User: What is the target, and where does the binder sit?

Reply: It is a CBS domain-containing protein from Halobacteria. A 68-residue helical minibinder lies against a largely helical site with a nonpolar centre and charged edges. All structures and outcomes here come from computer predictions, with no experiment to confirm them.

User: The target sequence is: MTVRDIARPKDELVTATIDTPIQELAKMMEDRMVGSVIVADGDSVEGIVTDRDIALKCVGAGGSVSEMKAKDVMTEKPFTVDANTGVYELFRKMHEHGVRRAPIVDDGKLSGIITFDDLLVLLEDEMHELSEIVRAGSPPYTPA

The starting binder is: MSEEEEKEEFKELLEILIRVAERRGNPGSFMIIYLKLAKENAGDKEAGEEIYREYERMEEEFFLRRRR

The predicted pose of the binder on its target:
């Protein structure tokens, strides 16, 4: 199982440019129900902005927010993962880097995003399916 | 841009960020509390500096800086 098999598709991505105002980023997060926005130039990943990034930077700027843009708050050159990466390797890398989400690249081009929550849901579903198989194959211990 | 307009723009941004954070998770999280304090004290320069200093201290000690 690779990251490509489970990543959110490119058409569901929420993206912006380096010049996108932070107010627009926050509104995109609210409207699209996401906690992060990928900052891109076409298919090239420039950065990632989280709601936390905006919060920290806008208060740190003393409330002077009218000229702040994605480039002022984003994590540049964020941790990204190749679409052919194995899911367990992804788990390890996300833990090591302390990230809950990562842009997915395929041949260097932005192709999706994966979150830690998406991975947990997938693993829960896999464990449930395996449990059903075990129950079906174990009649001596469950006579009913 | 007037000082009042800047304050209102800042407060509107904080309101959006609070709603985003509350929907995602823990309503009692330090981030949500921090944002609410910043909004309540928008335009009060001395209060704003204290909130920023307090957050900076906590961020260094607990919230974002982990040694592992």
């Amino acid at each position: 199982m690779t990251v490509r098999d489970i990543a959110r598709p490119k058409d569901e991505l929420v993206t912006a440019t380096i010049d996108t105002p932070i107010q627009e980023l926050a509104k995109m997060m609210e409207d699209r129900m996401v906690g992060s926005v990928i900052v891109a130039d076409g298919d090239s990943v420039e950065g990632i902005v989280t709601d936390r990034d905006i919060a920290l930077k806008c208060v740190g700027a003393g409330g002077s927010v009218s000229e702040m843009k994605a480039k002022d708050v984003m994590t540049e050159k964020p941790f990204t993962v190749d679409a052919n990466t194995g899911v367990y390797e992804l788990f390890r890398k996300m833990h090591e880097h302390g990230v809950r989400r990562a842009p997915i690249v395929d041949d260097g081009k932005l192709s999706g995003i994966i979150t830690f929550d998406d991975l947990l849901v997938l693993l829960e579903d896999e464990m449930h399916e395996l449990s059903e198989i075990v129950r079906a194959g174990s009649p001596p211990y469950t006579p009913a | 841009m007037s000082e009042e307009e800047e304050k209102e723009e800042f407060k509107e941004l904080l309101e959006i960020l609070i709603r985003v954070a509350e929907r995602r998770g823990n309503p009692g999280s330090f981030m949500i509390i921090y944002l609410k304090l910043a909004k309540e004290n928008a335009g009060d320069k001395e209060a704003g500096e204290e909130i920023y200093r307090e957050y900076e201290r906590m961020e260094e000690e607990f919230f974002l800086r982990r040694r592992r």

How do they meet?

Reply: The binder's first helix lays Phe10, Leu13 and Leu17 across a target patch that includes Ile54, Ala55, Cys58 and Val65. Its other helices cover the target's Leu56 and Val59. Each trial mutates the binder and is compared with the reference, the best design so far.

User: Take leucine in place of Glu9, which hydrogen-bonds to the target's Gln23 and touches Val65 and Ser66. Is affinity likely to rise or fall?

Reply: Likely neither, so the reference stays. Leucine keeps only the Ser66 contact, while the binder's Glu6 gains hydrogen bonds to the target's Val65 and Ser66, perhaps compensating.

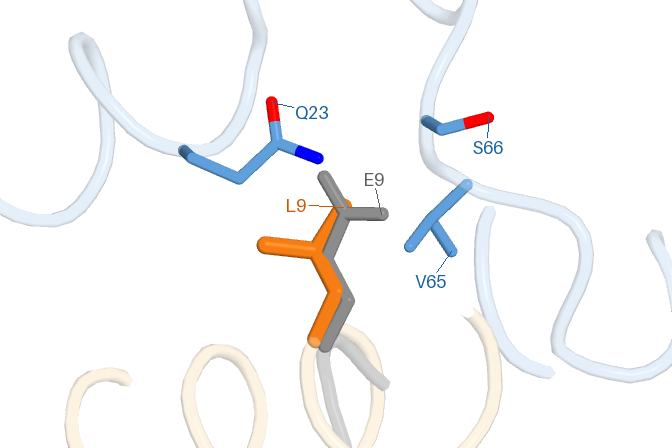
Leucine in place of Glu9 near target Gln23, Val65 and Ser66, with the old side chain gray, the new one orange and the target blue. Dashes in these pictures mark polar contacts in a single prediction; the text follows the consensus of the predictions, so the two can differ.

User: Is the interaction likely to be reinforced by phenylalanine in place of Tyr34, which rests on the target's Val59?

Reply: Yes, likely reinforced, and this becomes the reference. The ring now reaches the target's Ala55 and Leu56 as well. Without its hydroxyl, it probably settles more easily onto this nonpolar surface.

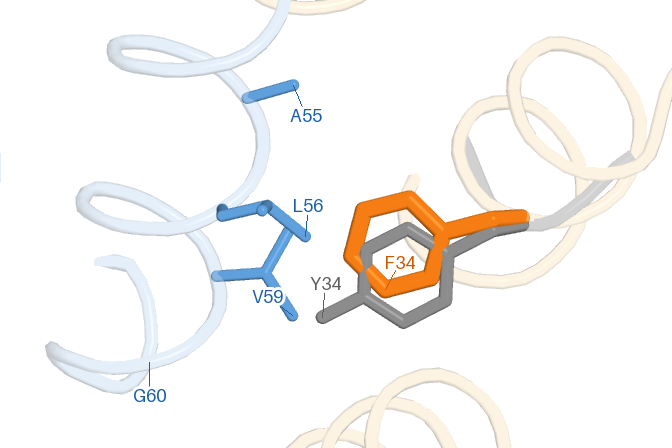
Phenylalanine in place of Tyr34, with target Ala55, Leu56 and Val59.

User: Leu14 only grazes the target's Cys58 and Val59. Does glutamine there hurt or help?

Reply: It is predicted to hurt badly and is dropped. Glutamine still brushes Val59, but the binder's Tyr52 loses that contact. Such small shifts hardly explain the loss; leucine may support the packing between the binder's helices.

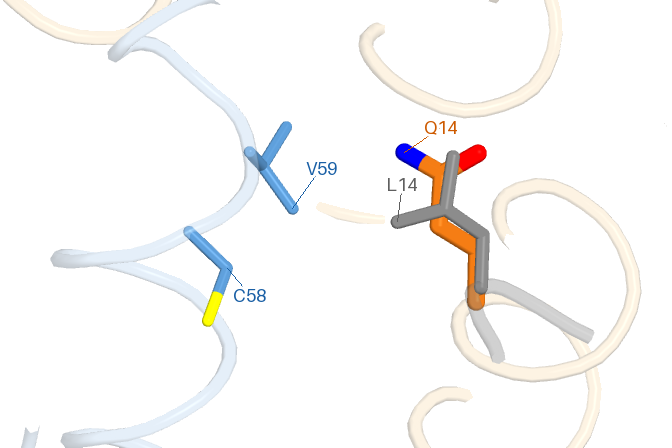
Glutamine in place of Leu14, with target Cys58 and Val59.

User: Tyr52 covers the target's Leu56, Val59 and Gly60. Does valine in its place improve binding, or is it a liability?

Reply: It improves predicted binding and joins the reference. Valine touches only Val59, while the binder's Met31 and Lys45 pick up the target's Ala55 and Gly62, respectively. A smaller side chain may let its neighbours sit closer.

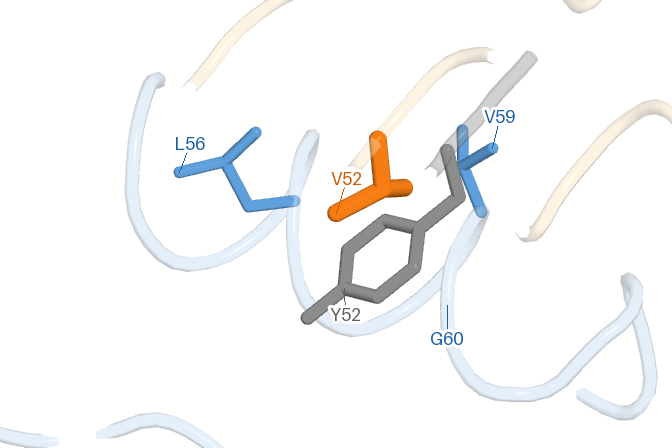
Valine in place of Tyr52, with target Leu56, Val59 and Gly60.

User: Now combine leucine in place of Phe10, tyrosine in place of Arg19 and tyrosine in place of Glu49. On the target, Phe10 touches Cys58, Val59, Gly63 and Val65, Arg19 pairs with Glu30, and Glu49 skims Gly60. Is affinity gained or lost?

Reply: Likely lost, so none is kept. Leu10 makes only light contact, and Tyr49 rests on Gly60. Tyr19 touches Glu30 without a salt bridge, and the binder's Arg24 loses its bridge to the target's Asp51. The missing charge pairs may matter, but no mutation is isolated.

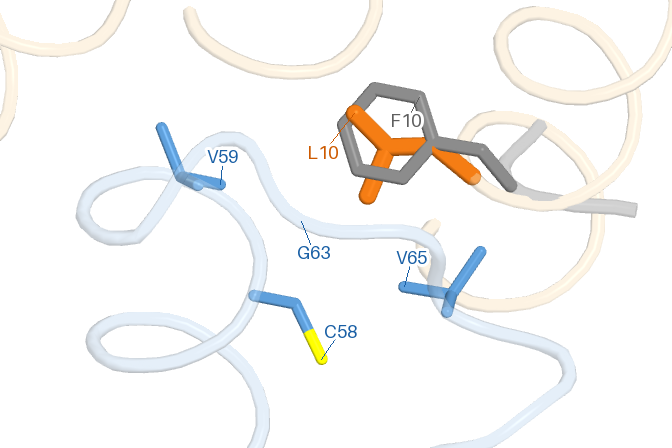
Leucine in place of Phe10, with target Cys58, Val59 and Val65.

User: Try leucine in place of Phe10 again, with phenylalanine in place of Met31 and lysine in place of Glu49. Met31 touches the target's Arg52 and Ala55. Is the interaction reinforced?

Reply: Yes, likely reinforced, and all three enter the reference. Phe31 extends to the target's Asp51, and the binder's Leu14 now sits against Val59. Leu10 and Lys49 touch the target only lightly. The broader ring could be useful, though the credit belongs to the set.

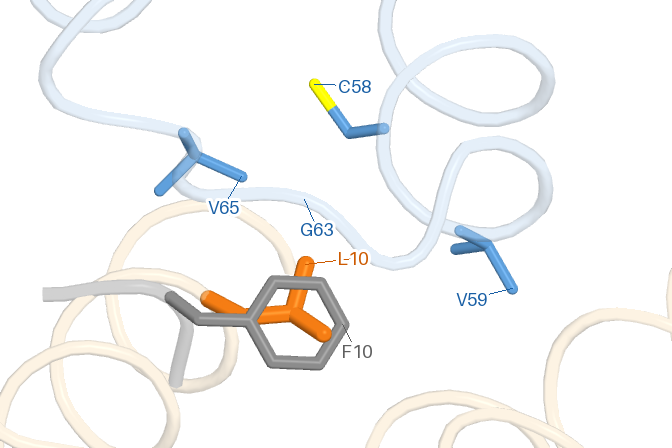
Leucine in place of Phe10, beside target Cys58, Gly63 and Val65.

User: Ala38 sits against the target's Val59. Say whether glutamine there hurts or helps.

Reply: It hurts in the prediction and is set aside. Glutamine still touches Val59, but the binder's Phe34 loses that contact and Lys45 leaves the target's Gly62. The longer side chain probably crowds a close fit.

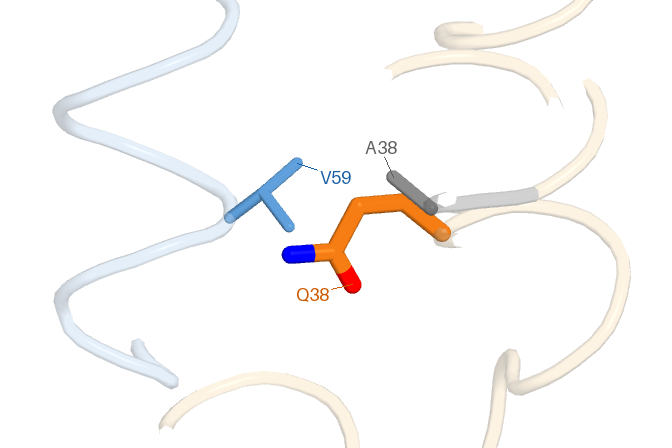
Glutamine in place of Ala38, with target Val59.

User: Consider threonine in place of Ile16, methionine in place of Asn26 and glutamate in place of Met58. Only Ile16 has steady target contacts, with Ala26 and Glu30. Improvement or liability?

Reply: Neither; predicted binding holds and the reference stands. Threonine keeps both contacts, and the other two remain off the interface. Position 16 seems to tolerate a smaller, more polar residue.

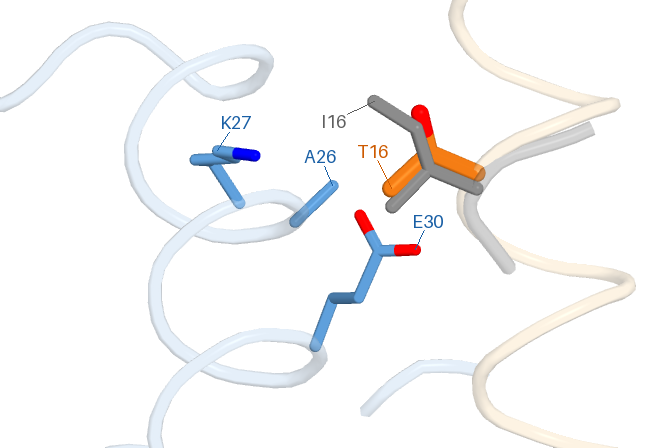
Threonine in place of Ile16, with target Ala26 and Glu30.

User: Next come threonine in place of Met1, asparagine in place of Arg24 and tyrosine in place of Ala38. On the target, Met1 touches Ser66, Arg24 pairs with Asp51 near the like-charged Arg101, and Ala38 meets Val59. How does affinity fare?

Reply: It likely falls, so the reference is unchanged. Thr1 has no steady contact, and Asn24 trades the salt bridge for glancing contacts with the target's Met33 loop. Tyr38 touches Val59, but the binder's Leu14 no longer does. Crowding and the lost bridge could both contribute.

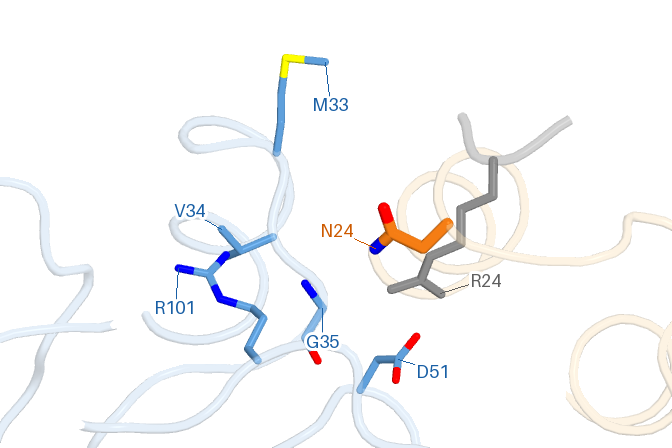
Asparagine in place of Arg24, with target Met33, Asp51 and Arg101.

User: Take leucine in place of Glu9, asparagine in place of Ile33 and leucine in place of Glu56. Glu9 now hydrogen-bonds to the target's Ser66 backbone, Ile33 has no steady contact, and Glu56 grazes the target's Leu56. Is the interaction reinforced?

Reply: Yes, likely reinforced, giving a new reference. The binder's Leu56 nestles against the target's Leu56, Leu9 touches Ser66, and Asn33 stays clear. The binder's Glu6 again hydrogen-bonds to Val65 and Ser66. Since Leu9 alone was neutral earlier, the leucine pairing is a plausible but unproven cause.

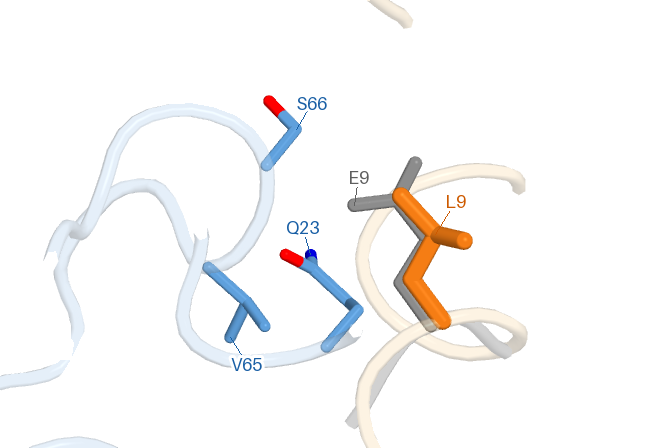
Leucine in place of Glu9, with target Gln23, Val65 and Ser66.

User: Does arginine in place of Ala38, against the target's Val59, hurt or help?

Reply: It is predicted to hurt severely and is discarded. Arginine touches Val59, but the binder's Leu10 and Leu13 both lose the target's Cys58. As with glutamine, extra bulk seems to disturb neighbouring contacts, and valine offers the charge no partner.

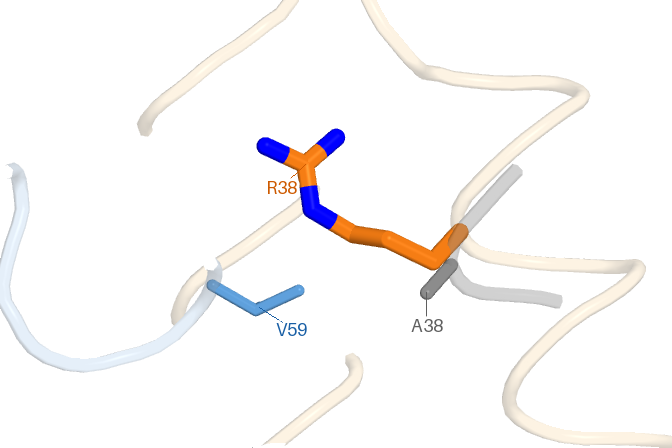
Arginine in place of Ala38, with target Val59.

User: Gly48 just brushes the target's Val59. Is glutamate there an improvement or a liability?

Reply: Neither in the prediction, and glycine stays. Glutamate touches Val59 and hydrogen-bonds to the target's Gly60 backbone, but the binder's Leu10 and Lys45 lose the target's Val65 and Gly62, respectively. Gains and losses may cancel.

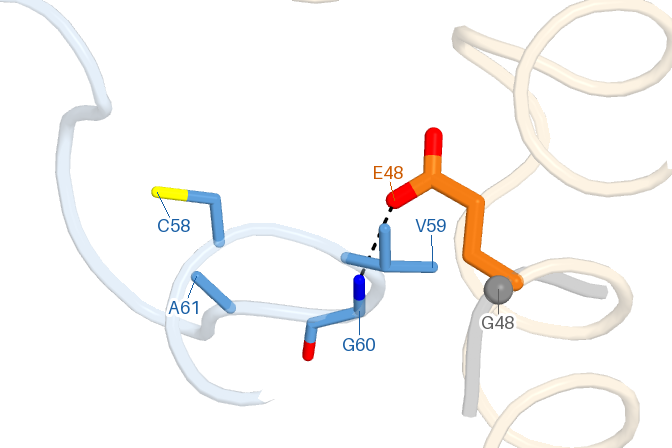
Glutamate in place of Gly48, with target Val59 and Gly60.

User: Assess lysine in place of Arg19, proline in place of Arg24 and valine in place of Ala38. On the target, Arg19 pairs with Glu30, Arg24 now rests on Gly35 near Arg101, and Ala38 meets Val59.

Reply: Affinity is likely to drop sharply, and none is retained. Lys19 preserves the salt bridge, Val38 still touches Val59, and Pro24 merely skims the target's Met33. Proline may distort the helix and valine may crowd position 38, but their effects cannot be separated.

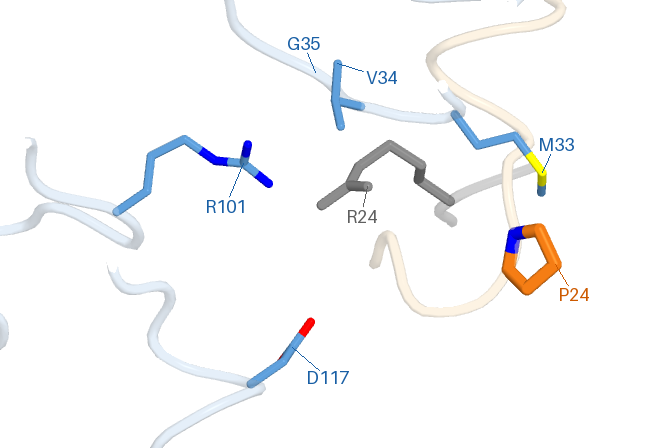
Proline in place of Arg24, with target Met33, Gly35 and Arg101.

User: Is the interaction reinforced by valine in place of Leu9, which touches the target's Ser66?

Reply: No, likely left as is, so leucine remains. Valine keeps Ser66 and adds the target's Gln23. With glutamate, leucine and valine behaving similarly, this position appears permissive.

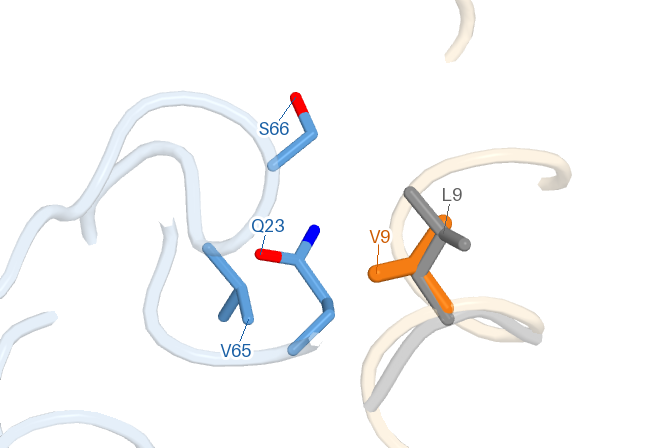
Valine in place of Leu9, with target Gln23 and Ser66.

User: Try alanine in place of Glu6, tryptophan in place of Phe31 and lysine in place of Gly48. On the target, Glu6 hydrogen-bonds to Val65 and Ser66, Phe31 covers Asp51, Arg52 and Ala55, and Gly48 grazes Val59. Hurt or help?

Reply: The set is expected to hurt and is not kept. Ala6 loses steady contact, Trp31 reaches no new residue, and Lys48 rests on Val59. The missing hydrogen bonds are a possible cause, though untested separately.

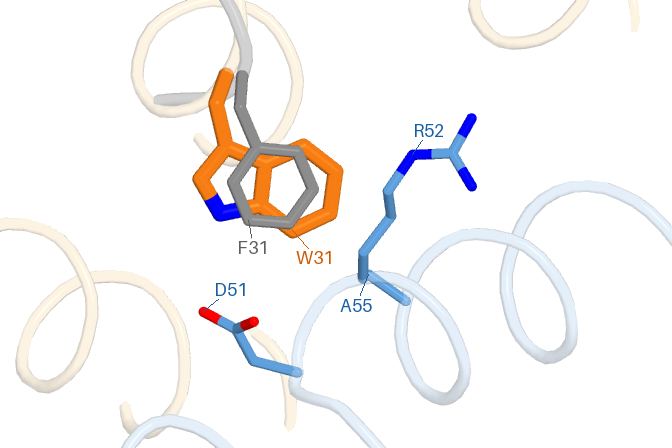
Tryptophan in place of Phe31, with target Asp51, Arg52 and Ala55.

User: What about glutamate in place of Leu10, isoleucine in place of Leu13 and isoleucine in place of Tyr55? On the target, Leu10 touches Cys58 and Val65, Leu13 touches Ile22, Ile54 and Cys58, and Tyr55 touches Leu56. Improvement or liability?

Reply: A predicted liability, so the reference holds. Glu10 puts a charge against the same nonpolar partners, Ile13 swaps Ile54 and Cys58 for the target's Gln23, and Ile55 hardly reaches Leu56. Each could weaken the hydrophobic fit.

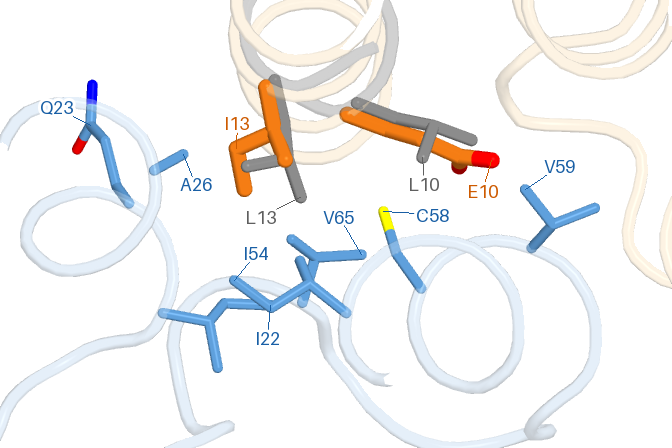
Isoleucine in place of Leu13 and glutamate in place of Leu10, with target Ile22, Ile54, Cys58 and Val65.

User: Combine aspartate in place of Leu10, lysine in place of Arg23 and tyrosine in place of Phe34. On the target, Leu10 touches Cys58 and Val65, Arg23 touches Met33 and hydrogen-bonds to the Glu30 backbone, and Phe34 covers Ala55, Leu56 and Val59. Is affinity gained or lost?

Reply: Likely lost, by a large margin, and the set is dropped. Asp10 only brushes Val65, Lys23 has no steady contact, and Tyr34 hydrogen-bonds to the Ala55 backbone but leaves Val59. The binder's Glu6 also loses its hydrogen bonds to the target backbone. Tyrosine was already the weaker choice at 34, and the other mutations may compound it.

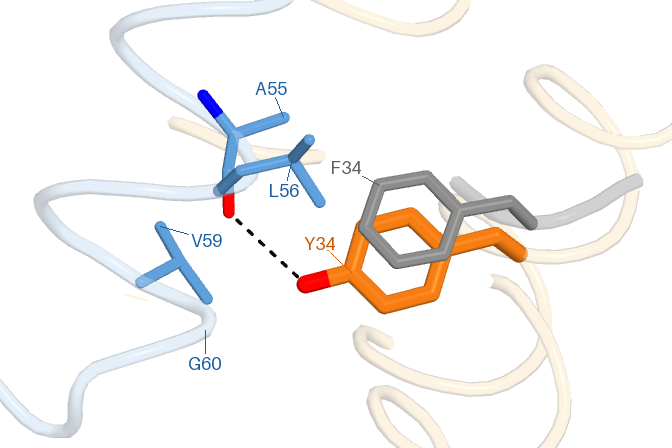
Tyrosine in place of Phe34, with target Ala55, Leu56 and Val59.

User: Lys36 has no steady target contact. Is the interaction reinforced by glutamate in its place?

Reply: No, likely left as is, and lysine stays. Glutamate also sits off the interface, which probably explains why reversing the charge matters little.

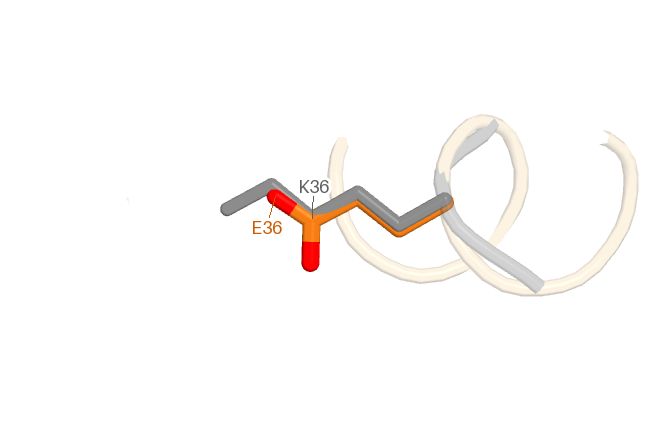
Glutamate in place of Lys36, with no target residue close enough to draw.

User: Which design comes out best?

Reply: The reference carrying Leu9, Leu10, Phe31, Asn33, Phe34, Lys49, Val52 and Leu56. It is predicted to bind far better than the start, with a confidently modelled interface.

Its sequence is: MSEEEEKELLKELLEILIRVAERRGNPGSFFINFLKLAKENAGDKEAGKEIVREYLRMEEEFFLRRRR

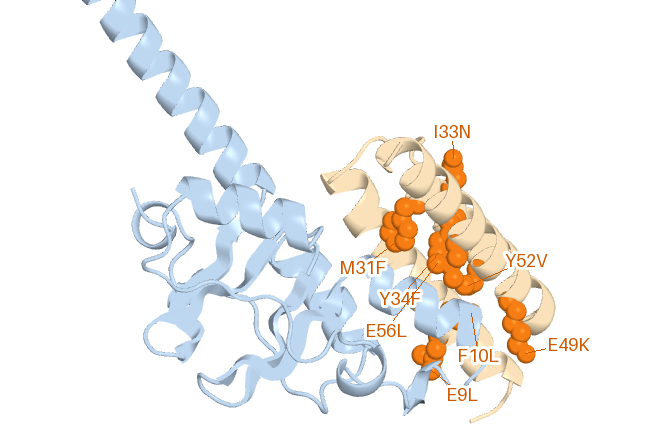
The final complex, with the target pale blue, the binder pale orange and side chains differing from the start as orange spheres.

User: What does this target want from a binder?

Reply: The predictions favor a close, nonpolar fit over the target's Ile54, Ala55, Leu56, Cys58 and Val59. On the binder, that means leucines at 10, 13, 14 and 17, alongside Phe31, Tyr55 and Leu56. Single mutations give the clearest support for Leu14, Phe34, a compact Val52 and a small Ala38.

At the rim, the favored design keeps polar partners: the binder's Glu6 for the target's Val65 backbone and Ser66, Arg19 and Arg23 for its Glu30, and Glu59 for its Arg52. Binder positions 9, 16, 36 and 48 look more forgiving.

Above all, the predictions argue against anything larger than alanine at 38, glutamine at 14 and tyrosine at 34. Acidic residues at 10 and proline at 24 also look best avoided, though they were tried only in combination.